Editing a nanobody against a Paramecium MORN repeat protein

The target is a MORN repeat protein from Paramecium primaurelia, or possibly one domain of it. The binding site lies mostly on beta strands, where hydrophobic side chains sit among charged and polar ones.

Target sequence: MGNCTTENLQQYENVEFTEGDTYEGEMENGFAEGWGIYTRKNGDQYIGWWHNGFQHGIGKEIFADKTEYEGTFVEGKKHGKGKITFPNGSSYEGHFQKDSFSGEGVYIYPNGMKLIVWQVDQQQKRRQCIDCI

Starting nanobody: EVQLQASGGGFVQPGGSLRLSCAASGATSGSYLIGWFRQAPGKEREFVSAIGFFIGEQHYYADSVKGRFTISRDNSKNTVYLQMNSLRAEDTATYYCAWAGRNESGRIRIYWGQGTQVTVSS

Here is the predicted structure of the unmutated complex.
């Protein structure tokens, strides 16, 4: 029976892991909890909210290949409203579920053309050309 | 580098109001989050409120302060404000401003201001 001395103390920490990853932010019981920045050795970064060691809530990811995501996370996966921008200049702004585009959103191609996506779970799926206003 | 200067703390009776300010200077163009945390003696530092720059501007509040505190920002001065109304004894703490964003090296970092004391007592 471990000492549940975890008074659930949430402490601000600045940690360097043996693989070269770092974390700066709030921790509880040895896990990221609250606000923090995680930086991988390869340069990927996440800043935002954490729960039980997973990205959870609002955050931003910046990858070494310059892909960027801003939005909501649930248990480490993109979920809810967000925007992702790719290195080639394309982007998607809308809803995500488990790291995938979902529901309504706008995809912008590298040449600036836009695609409006309308998807509802129980209703018709609709697709419109944005430049067709 | 980003530097933060927090001010506006003080002594106030329950039910009163205070307005905290956090002035940011340095390379602040890459802001992702700016917010307020607080820490009472013998307690953990806890989140209070933040502005996020996710798909426009989003305002976040801890449940304990919703409806009483309002966060705002004045871009022309690089200043963030926390309007604290209906203050209670439990709001007594040192309040810290935090800014997170890209520094000149392109890496995301958190910068903290010095705390400002808020004391709510009869």
């Amino acid at each position: 029976m471990g000492n549940c001395t975890t008074e659930n103390l949430q402490q601000y920490e600045n940690v360097e892991f043996t693989e070269g990853d770092t974390y700066e932010g709030e921790m509880e019981n040895g896990f990221a909890e609250g606000w923090g920045i995680y930086t991988r050795k390869n340069g990927d970064q996440y800043i935002g909210w954490w729960h039980n060691g997973f990205q959870h809530g609002i955050g931003k990811e910046i990858f070494a290949d310059k892909t960027e995501y801003e939005g909501t996370f649930v248990e480490g996966k993109k979920h809810g409203k967000g925007k992702i921008t790719f290195p080639n200049g394309s982007s998607y702004e809308g809803h995500f579920q488990k790291d995938s585009f979902s529901g309504e959103g706008v995809y912008i191609y590298p040449n600036g053309m836009k695609l409006i996506v309308w998807q509802v779970d129980q209703q018709q799926k609709r697709r419109q050309c944005i430049d067709c206003i | 580098e980003v530097q933060l200067q927090a001010s506006g703390g003080g002594f106030v009776q329950p039910g009163g109001s205070l307005r905290l300010s956090c002035a940011a200077s340095g390379a602040t163009s890459g802001s992702y989050l700016i917010g307020w945390f607080r820490q009472a003696p013998g307690k953990e530092r806890e989140f209070v409120s933040a502005i996020g720059f996710f798909i426009g501007e989003q305002h976040y509040y801890a449940d304990s302060v919703k409806g009483r505190f309002t966060i705002s920002r004045d871009n022309s001065k690089n200043t963030v404000y926390l309007q604290m109304n209906s203050l209670r004894a439990e709001d007594t703490a040192t309040y810290y401003c935090a800014w997170a964003g890209r520094n000149e090296s392109g890496r995301i970092r958190i910068y903290w201001g010095q705390g400002t004391q808020v004391t709510v007592s009869s």

Every structure and binding outcome described here comes from computation, not measurement. Residues are numbered sequentially along each chain, not by an antibody scheme. Each step edits the template, meaning the best binder so far, mainly in its three binding loops, CDR1 to CDR3.

Step 1. What does I110->V do in CDR3?

Result: Predicted binding is about the same, so the template stays. Isoleucine rests against target I37, while valine touches E24 and W35 as well, without any clear benefit.

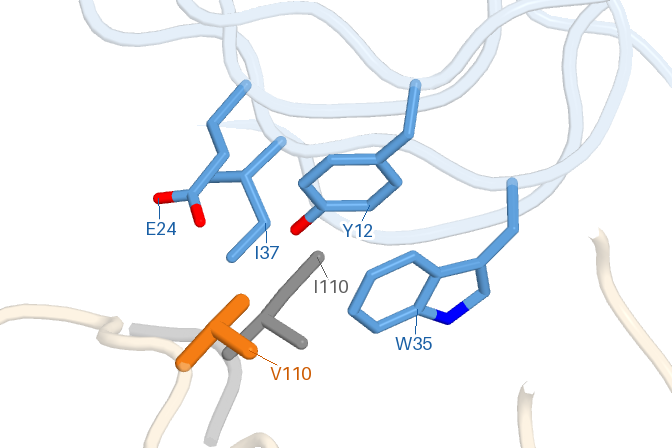
I110->V near target Y12, E24, W35 and I37, with the old side chain gray, the new one orange and target residues blue. Here and below, any dashes link polar atoms that lie close in one sampled model; only those that persist from model to model count as bonds in the text.

Step 2. How does Y32->R fare in CDR1?

Result: The variant is a poorer predicted binder. Tyrosine lies against target I47, K60 and I62, whereas the arginine variant cannot be placed reliably. A positive charge may be unwelcome beside that lysine and the isoleucines.

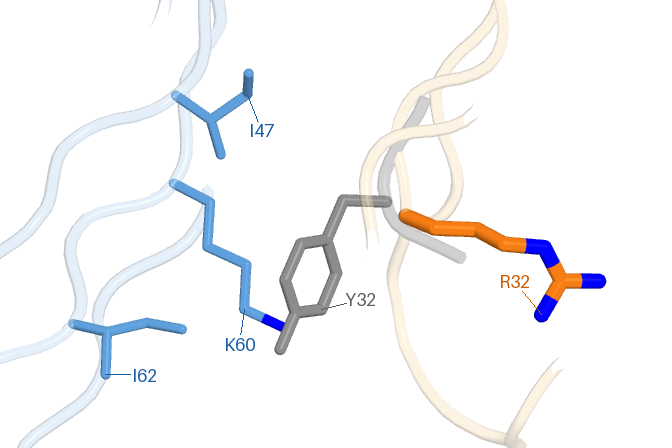
Y32->R beside target I47, K60 and I62.

Step 3. What about G106->L with I108->L, both in CDR3?

Result: The pair underperforms in silico. Binder G106 has no stable contact, but I108 nestles among target I37, Q45, I47 and I62, its backbone hydrogen bonding to Q45. The variant's placement is uncertain, and either edit could be responsible.

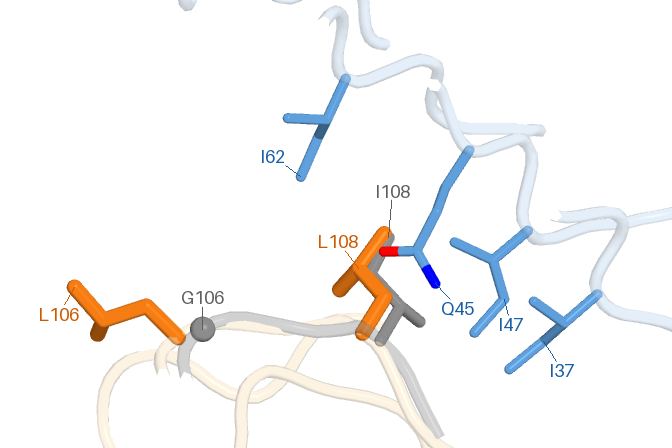
G106->L and I108->L with target I37, Q45, I47 and I62.

Step 4. What happens with F54->H in CDR2?

Result: This gives a poorer predicted binder. Phenylalanine contacts target I58 and E70, and with histidine no dependable pose emerges. A smaller, more polar ring probably covers I58 less well.

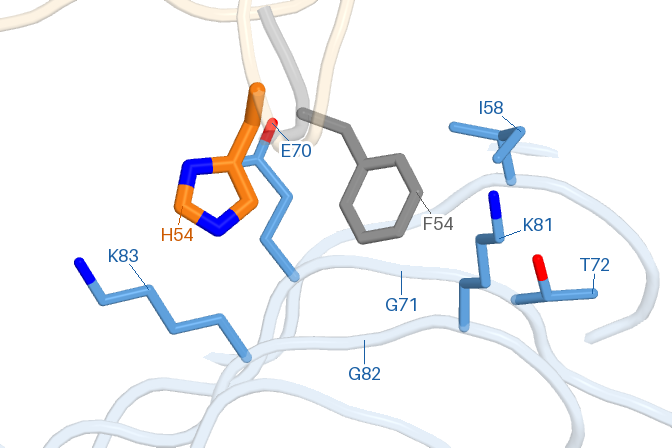
F54->H with target residues including I58 and E70.

Step 5. How do Y32->F and F54->Y work together?

Result: They underperform badly in silico. One edit removes a hydroxyl from the ring by target K60, and the other adds one to the ring by I58. The modelled complex is too uncertain to show which matters.

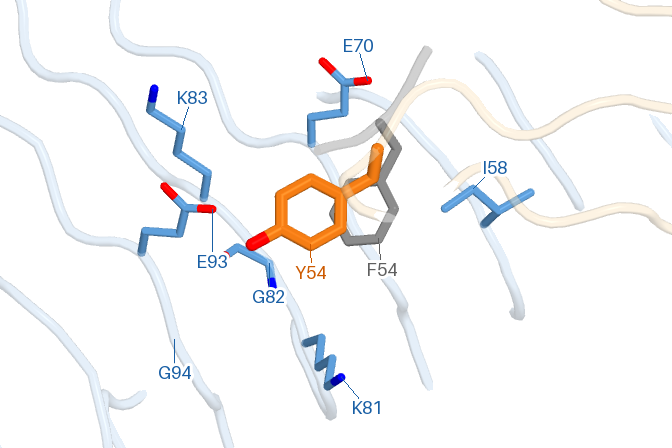
F54->Y with target residues including I58, E70 and K81.

Step 6. What do Y32->N and G35->N do in CDR1?

Result: The design is a poorer predicted binder, with no reliable pose. It gives up the ring against target I47, K60 and I62, and adds a side chain at binder position 35, which had no consistent contact. Lost packing or a disturbed fold could each explain this.

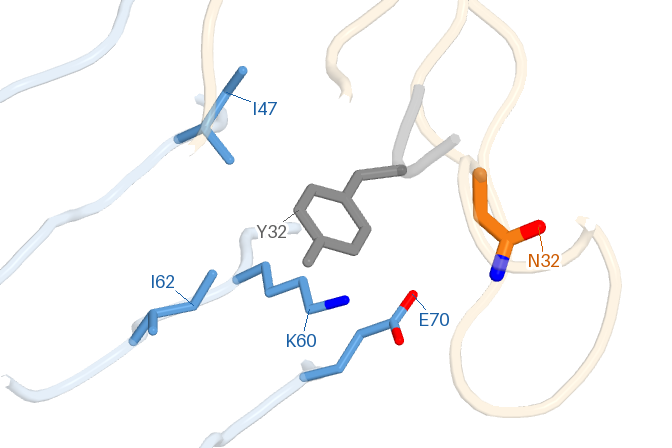
Y32->N near target I47, K60, I62 and E70.

Step 7. What comes of I108->H?

Result: Histidine makes a far poorer predicted binder. Its contacts cannot be established, but a polar ring seems ill suited to isoleucine's place among target I37, I47 and I62.

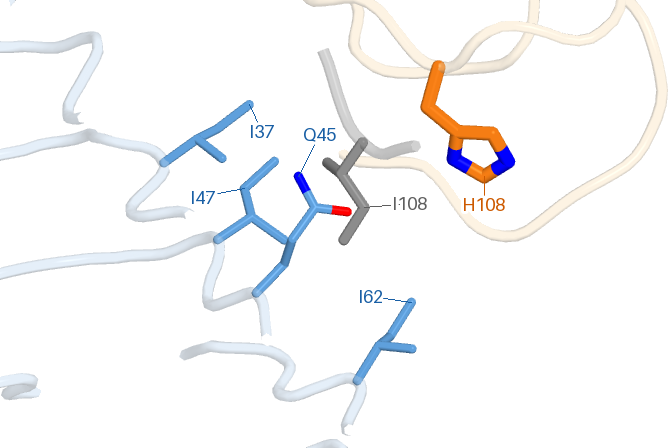
I108->H laid onto the earlier design's pose, with target I37, Q45, I47 and I62.

Step 8. And I108->S?

Result: Serine underperforms in silico, leaving the pose unresolved. It is probably too small and polar for that isoleucine cluster. Together with the histidine and leucine variants, this suggests a preference for isoleucine's oiliness and perhaps its shape.

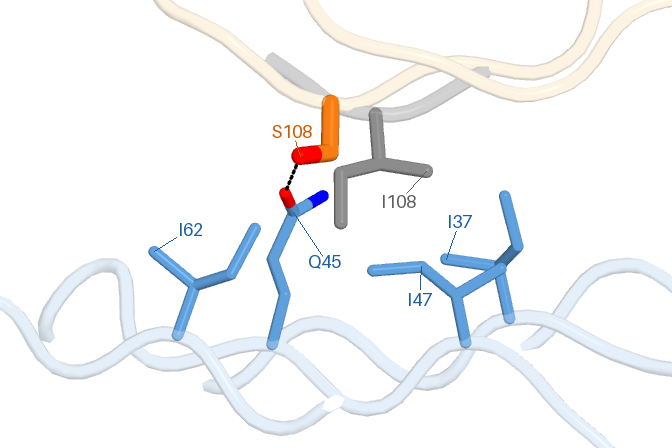
I108->S among target I37, Q45, I47 and I62.

Step 9. What does I55->L do in CDR2?

Result: The variant is a far better predicted binder and becomes the template. Isoleucine touches only target G82. Leucine lies against E70, G82 and K83, and its backbone hydrogen bonds to E70. Moving the side chain's branch one carbon outward may let the loop settle closer to the strands.

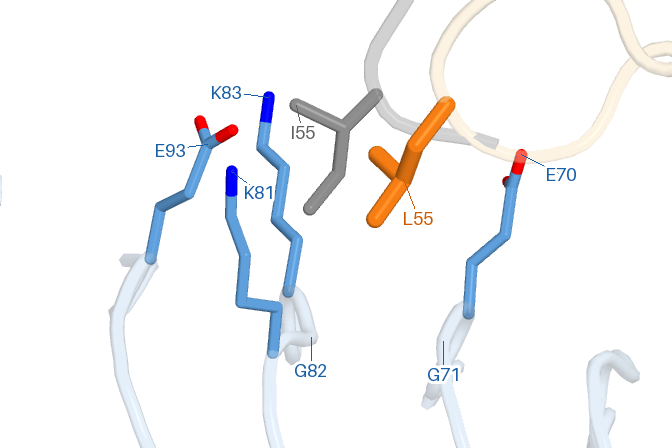
I55->L with target residues including E70, G82 and K83.

Step 10. How does F54->Y fare alone on this template?

Result: It underperforms by a wide margin in silico. Both rings contact target I58, G59 and K60, but tyrosine loses E70. A new backbone hydrogen bond from binder F47 to target E26 does not compensate. As with histidine, added polarity appears costly here.

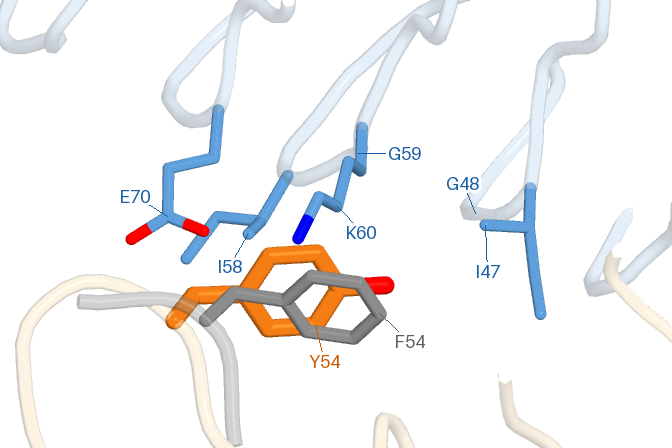
F54->Y with target residues including I58, G59, K60 and E70.

Step 11. What happens with I110->W?

Result: Tryptophan outperforms isoleucine in silico and is carried forward. It keeps the template's contacts with target E24, W35 and I37 and adds a hydrogen bond to the E24 backbone, a plausible source of the gain. Elsewhere, contacts shift: binder F54 gains target I47, for example, while binder F47 and Y60 leave target W49.

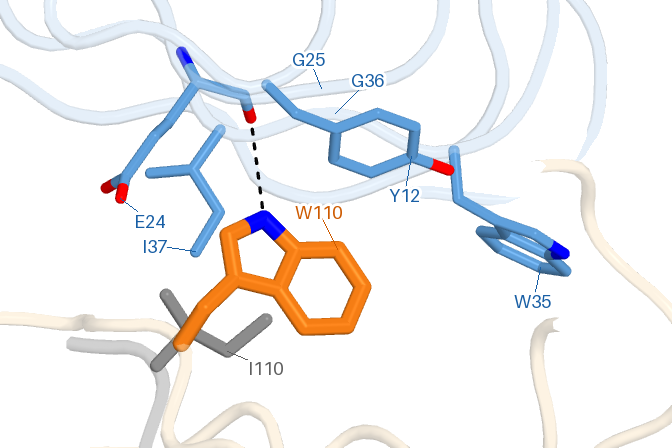
I110->W with target residues including E24, W35 and I37.

Step 12. What about S31->V with Y32->L in CDR1?

Result: This is a better predicted binder, and both edits join the template. Position 31 has no lasting contact before or after, and leucine meets target I47 and K60 just as tyrosine does. The contacts do not explain the gain, and neither edit can be credited alone.

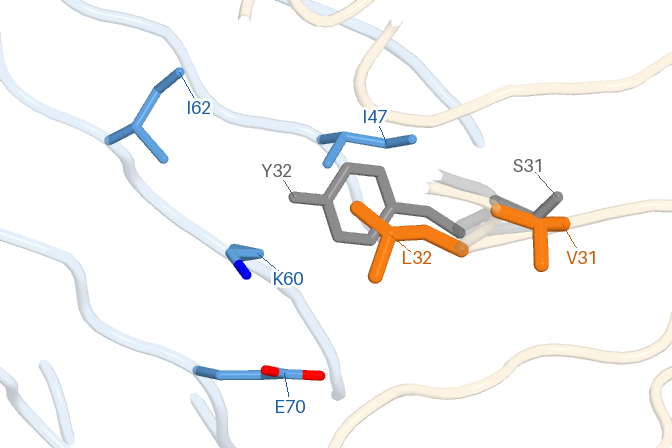
S31->V and Y32->L with target I47, K60, I62 and E70.

Step 13. How do L55->R in CDR2 and R109->D in CDR3 fare?

Result: They yield a far poorer predicted binder, in a different pose. Position 55 leaves target E70, G71 and G82 to touch T22 and form a salt bridge with E24. Position 109 goes from grazing target I37 to grazing F31. A new salt bridge need not mean progress when the whole binder has moved.

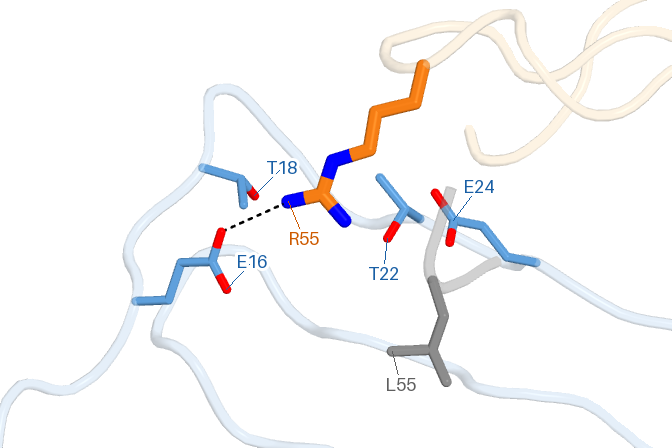
L55->R, with the old binder laid onto the new pose, near target E16, T18, T22 and E24.

Step 14. What does W110->Q do?

Result: The two designs are about level in silico, so tryptophan stays. Glutamine still contacts target E24, W35 and I37, and trades the hydrogen bond to E24 for bonds to Y12 and W35. Hydrogen bonding, which isoleucine and valine side chains cannot offer, may matter more here than bulk.

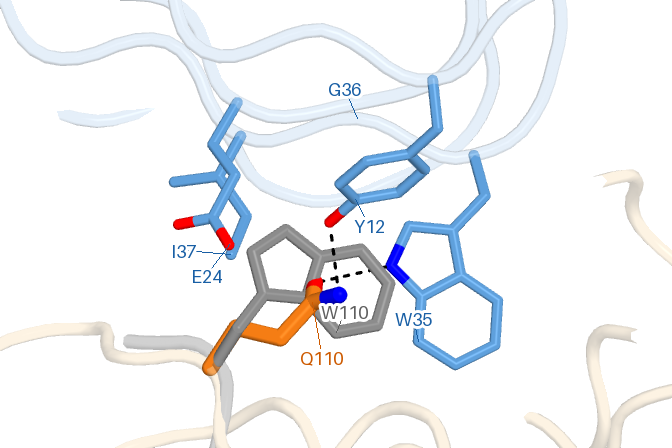
W110->Q with target residues including Y12, E24 and W35.

Step 15. What comes of V31->A in CDR1 with R107->I in CDR3?

Result: Predicted binding hardly changes, and the template is kept. Neither residue at 31 engages the target steadily. Arginine at 107 only brushes target T39 and Q45, and isoleucine brushes Q45, so both positions look peripheral.

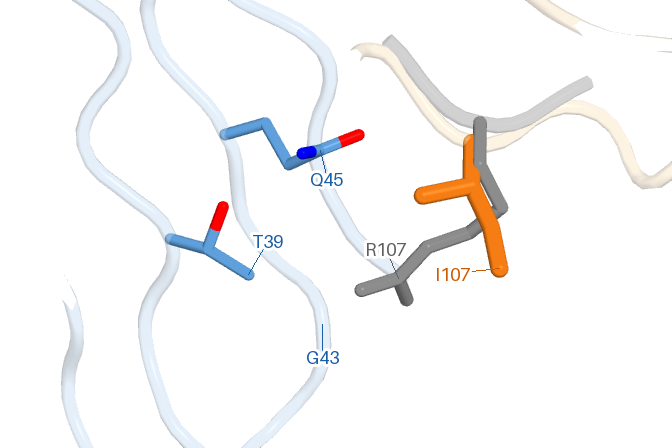
R107->I near target T39, G43 and Q45.

Step 16. How does F54->H fare on the current template?

Result: It is a far poorer predicted binder. Phenylalanine now contacts target W35, I47, I58, G59, K60 and E70, while the histidine variant has no trustworthy pose. This broad patch seems to need a nonpolar ring.

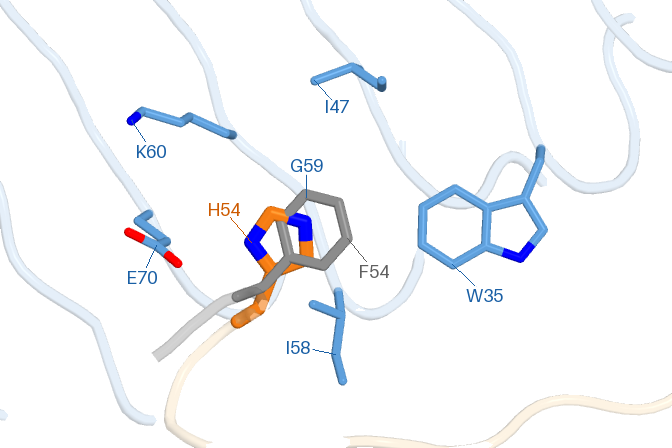
F54->H among target W35, I47, I58, G59, K60 and E70.

Step 17. What happens with L32->K and L55->Y?

Result: The pair underperforms heavily in silico. Lysine forms a salt bridge with target E70, but loses leucine's packing on I47 and K60 and puts like charge near K60. Tyrosine contacts target K81, G82 and E93 and hydrogen bonds to E93, but the backbone bond to E70 is gone. Either trade could account for the drop.

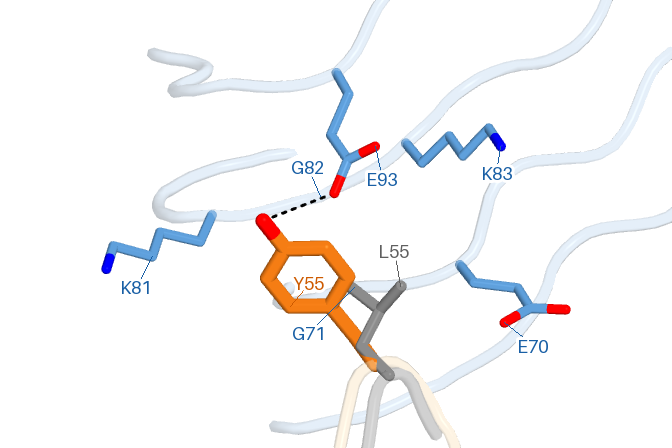
L55->Y with target residues including E70, K81, G82 and E93.

The best design is the template from step 12, carrying S31->V, Y32->L, I55->L and I110->W. It is a far better predicted binder than the start, and its interface is modelled with confidence.

Final sequence: EVQLQASGGGFVQPGGSLRLSCAASGATSGVLLIGWFRQAPGKEREFVSAIGFFLGEQHYYADSVKGRFTISRDNSKNTVYLQMNSLRAEDTATYYCAWAGRNESGRIRWYWGQGTQVTVSS

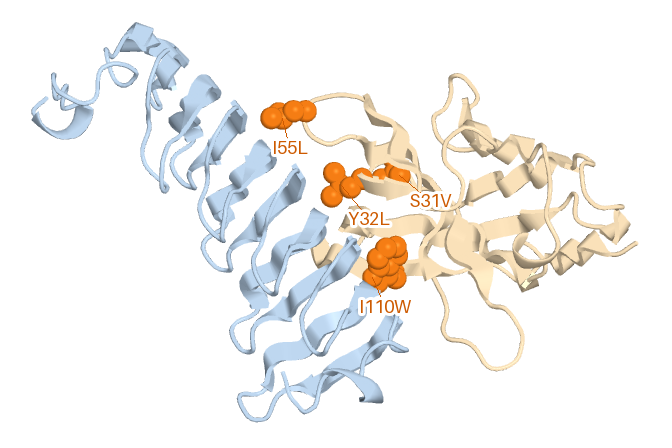
The final complex, with the target pale blue, the binder pale orange and side chains that differ from the start as orange spheres.

What does this target want from a binder? The predictions favor a nonpolar center: phenylalanine at binder position 54 over target W35, I47 and I58, and isoleucine at 108 against target I37, I47 and I62. At 55 they favor leucine, with its backbone bonded to target E70. Position 110 does best with a side chain that both packs and hydrogen bonds, either tryptophan or glutamine. Leucine suits 32, though it was only introduced alongside valine at 31.

Around that center, binder R102 forms a salt bridge with target E68, and framework residues F37, E44, F47, Y60 and W112 add contacts, though no edit tests their importance. Positions 31 and 107 appear tolerant of change.

The predictions disfavor polar replacements at 54 and 108 and positive charge at 32, near target K60. Arginine and tyrosine at 55 also look risky, although each came with a second edit. In these models, new salt bridges do not rescue designs that give up the central packing.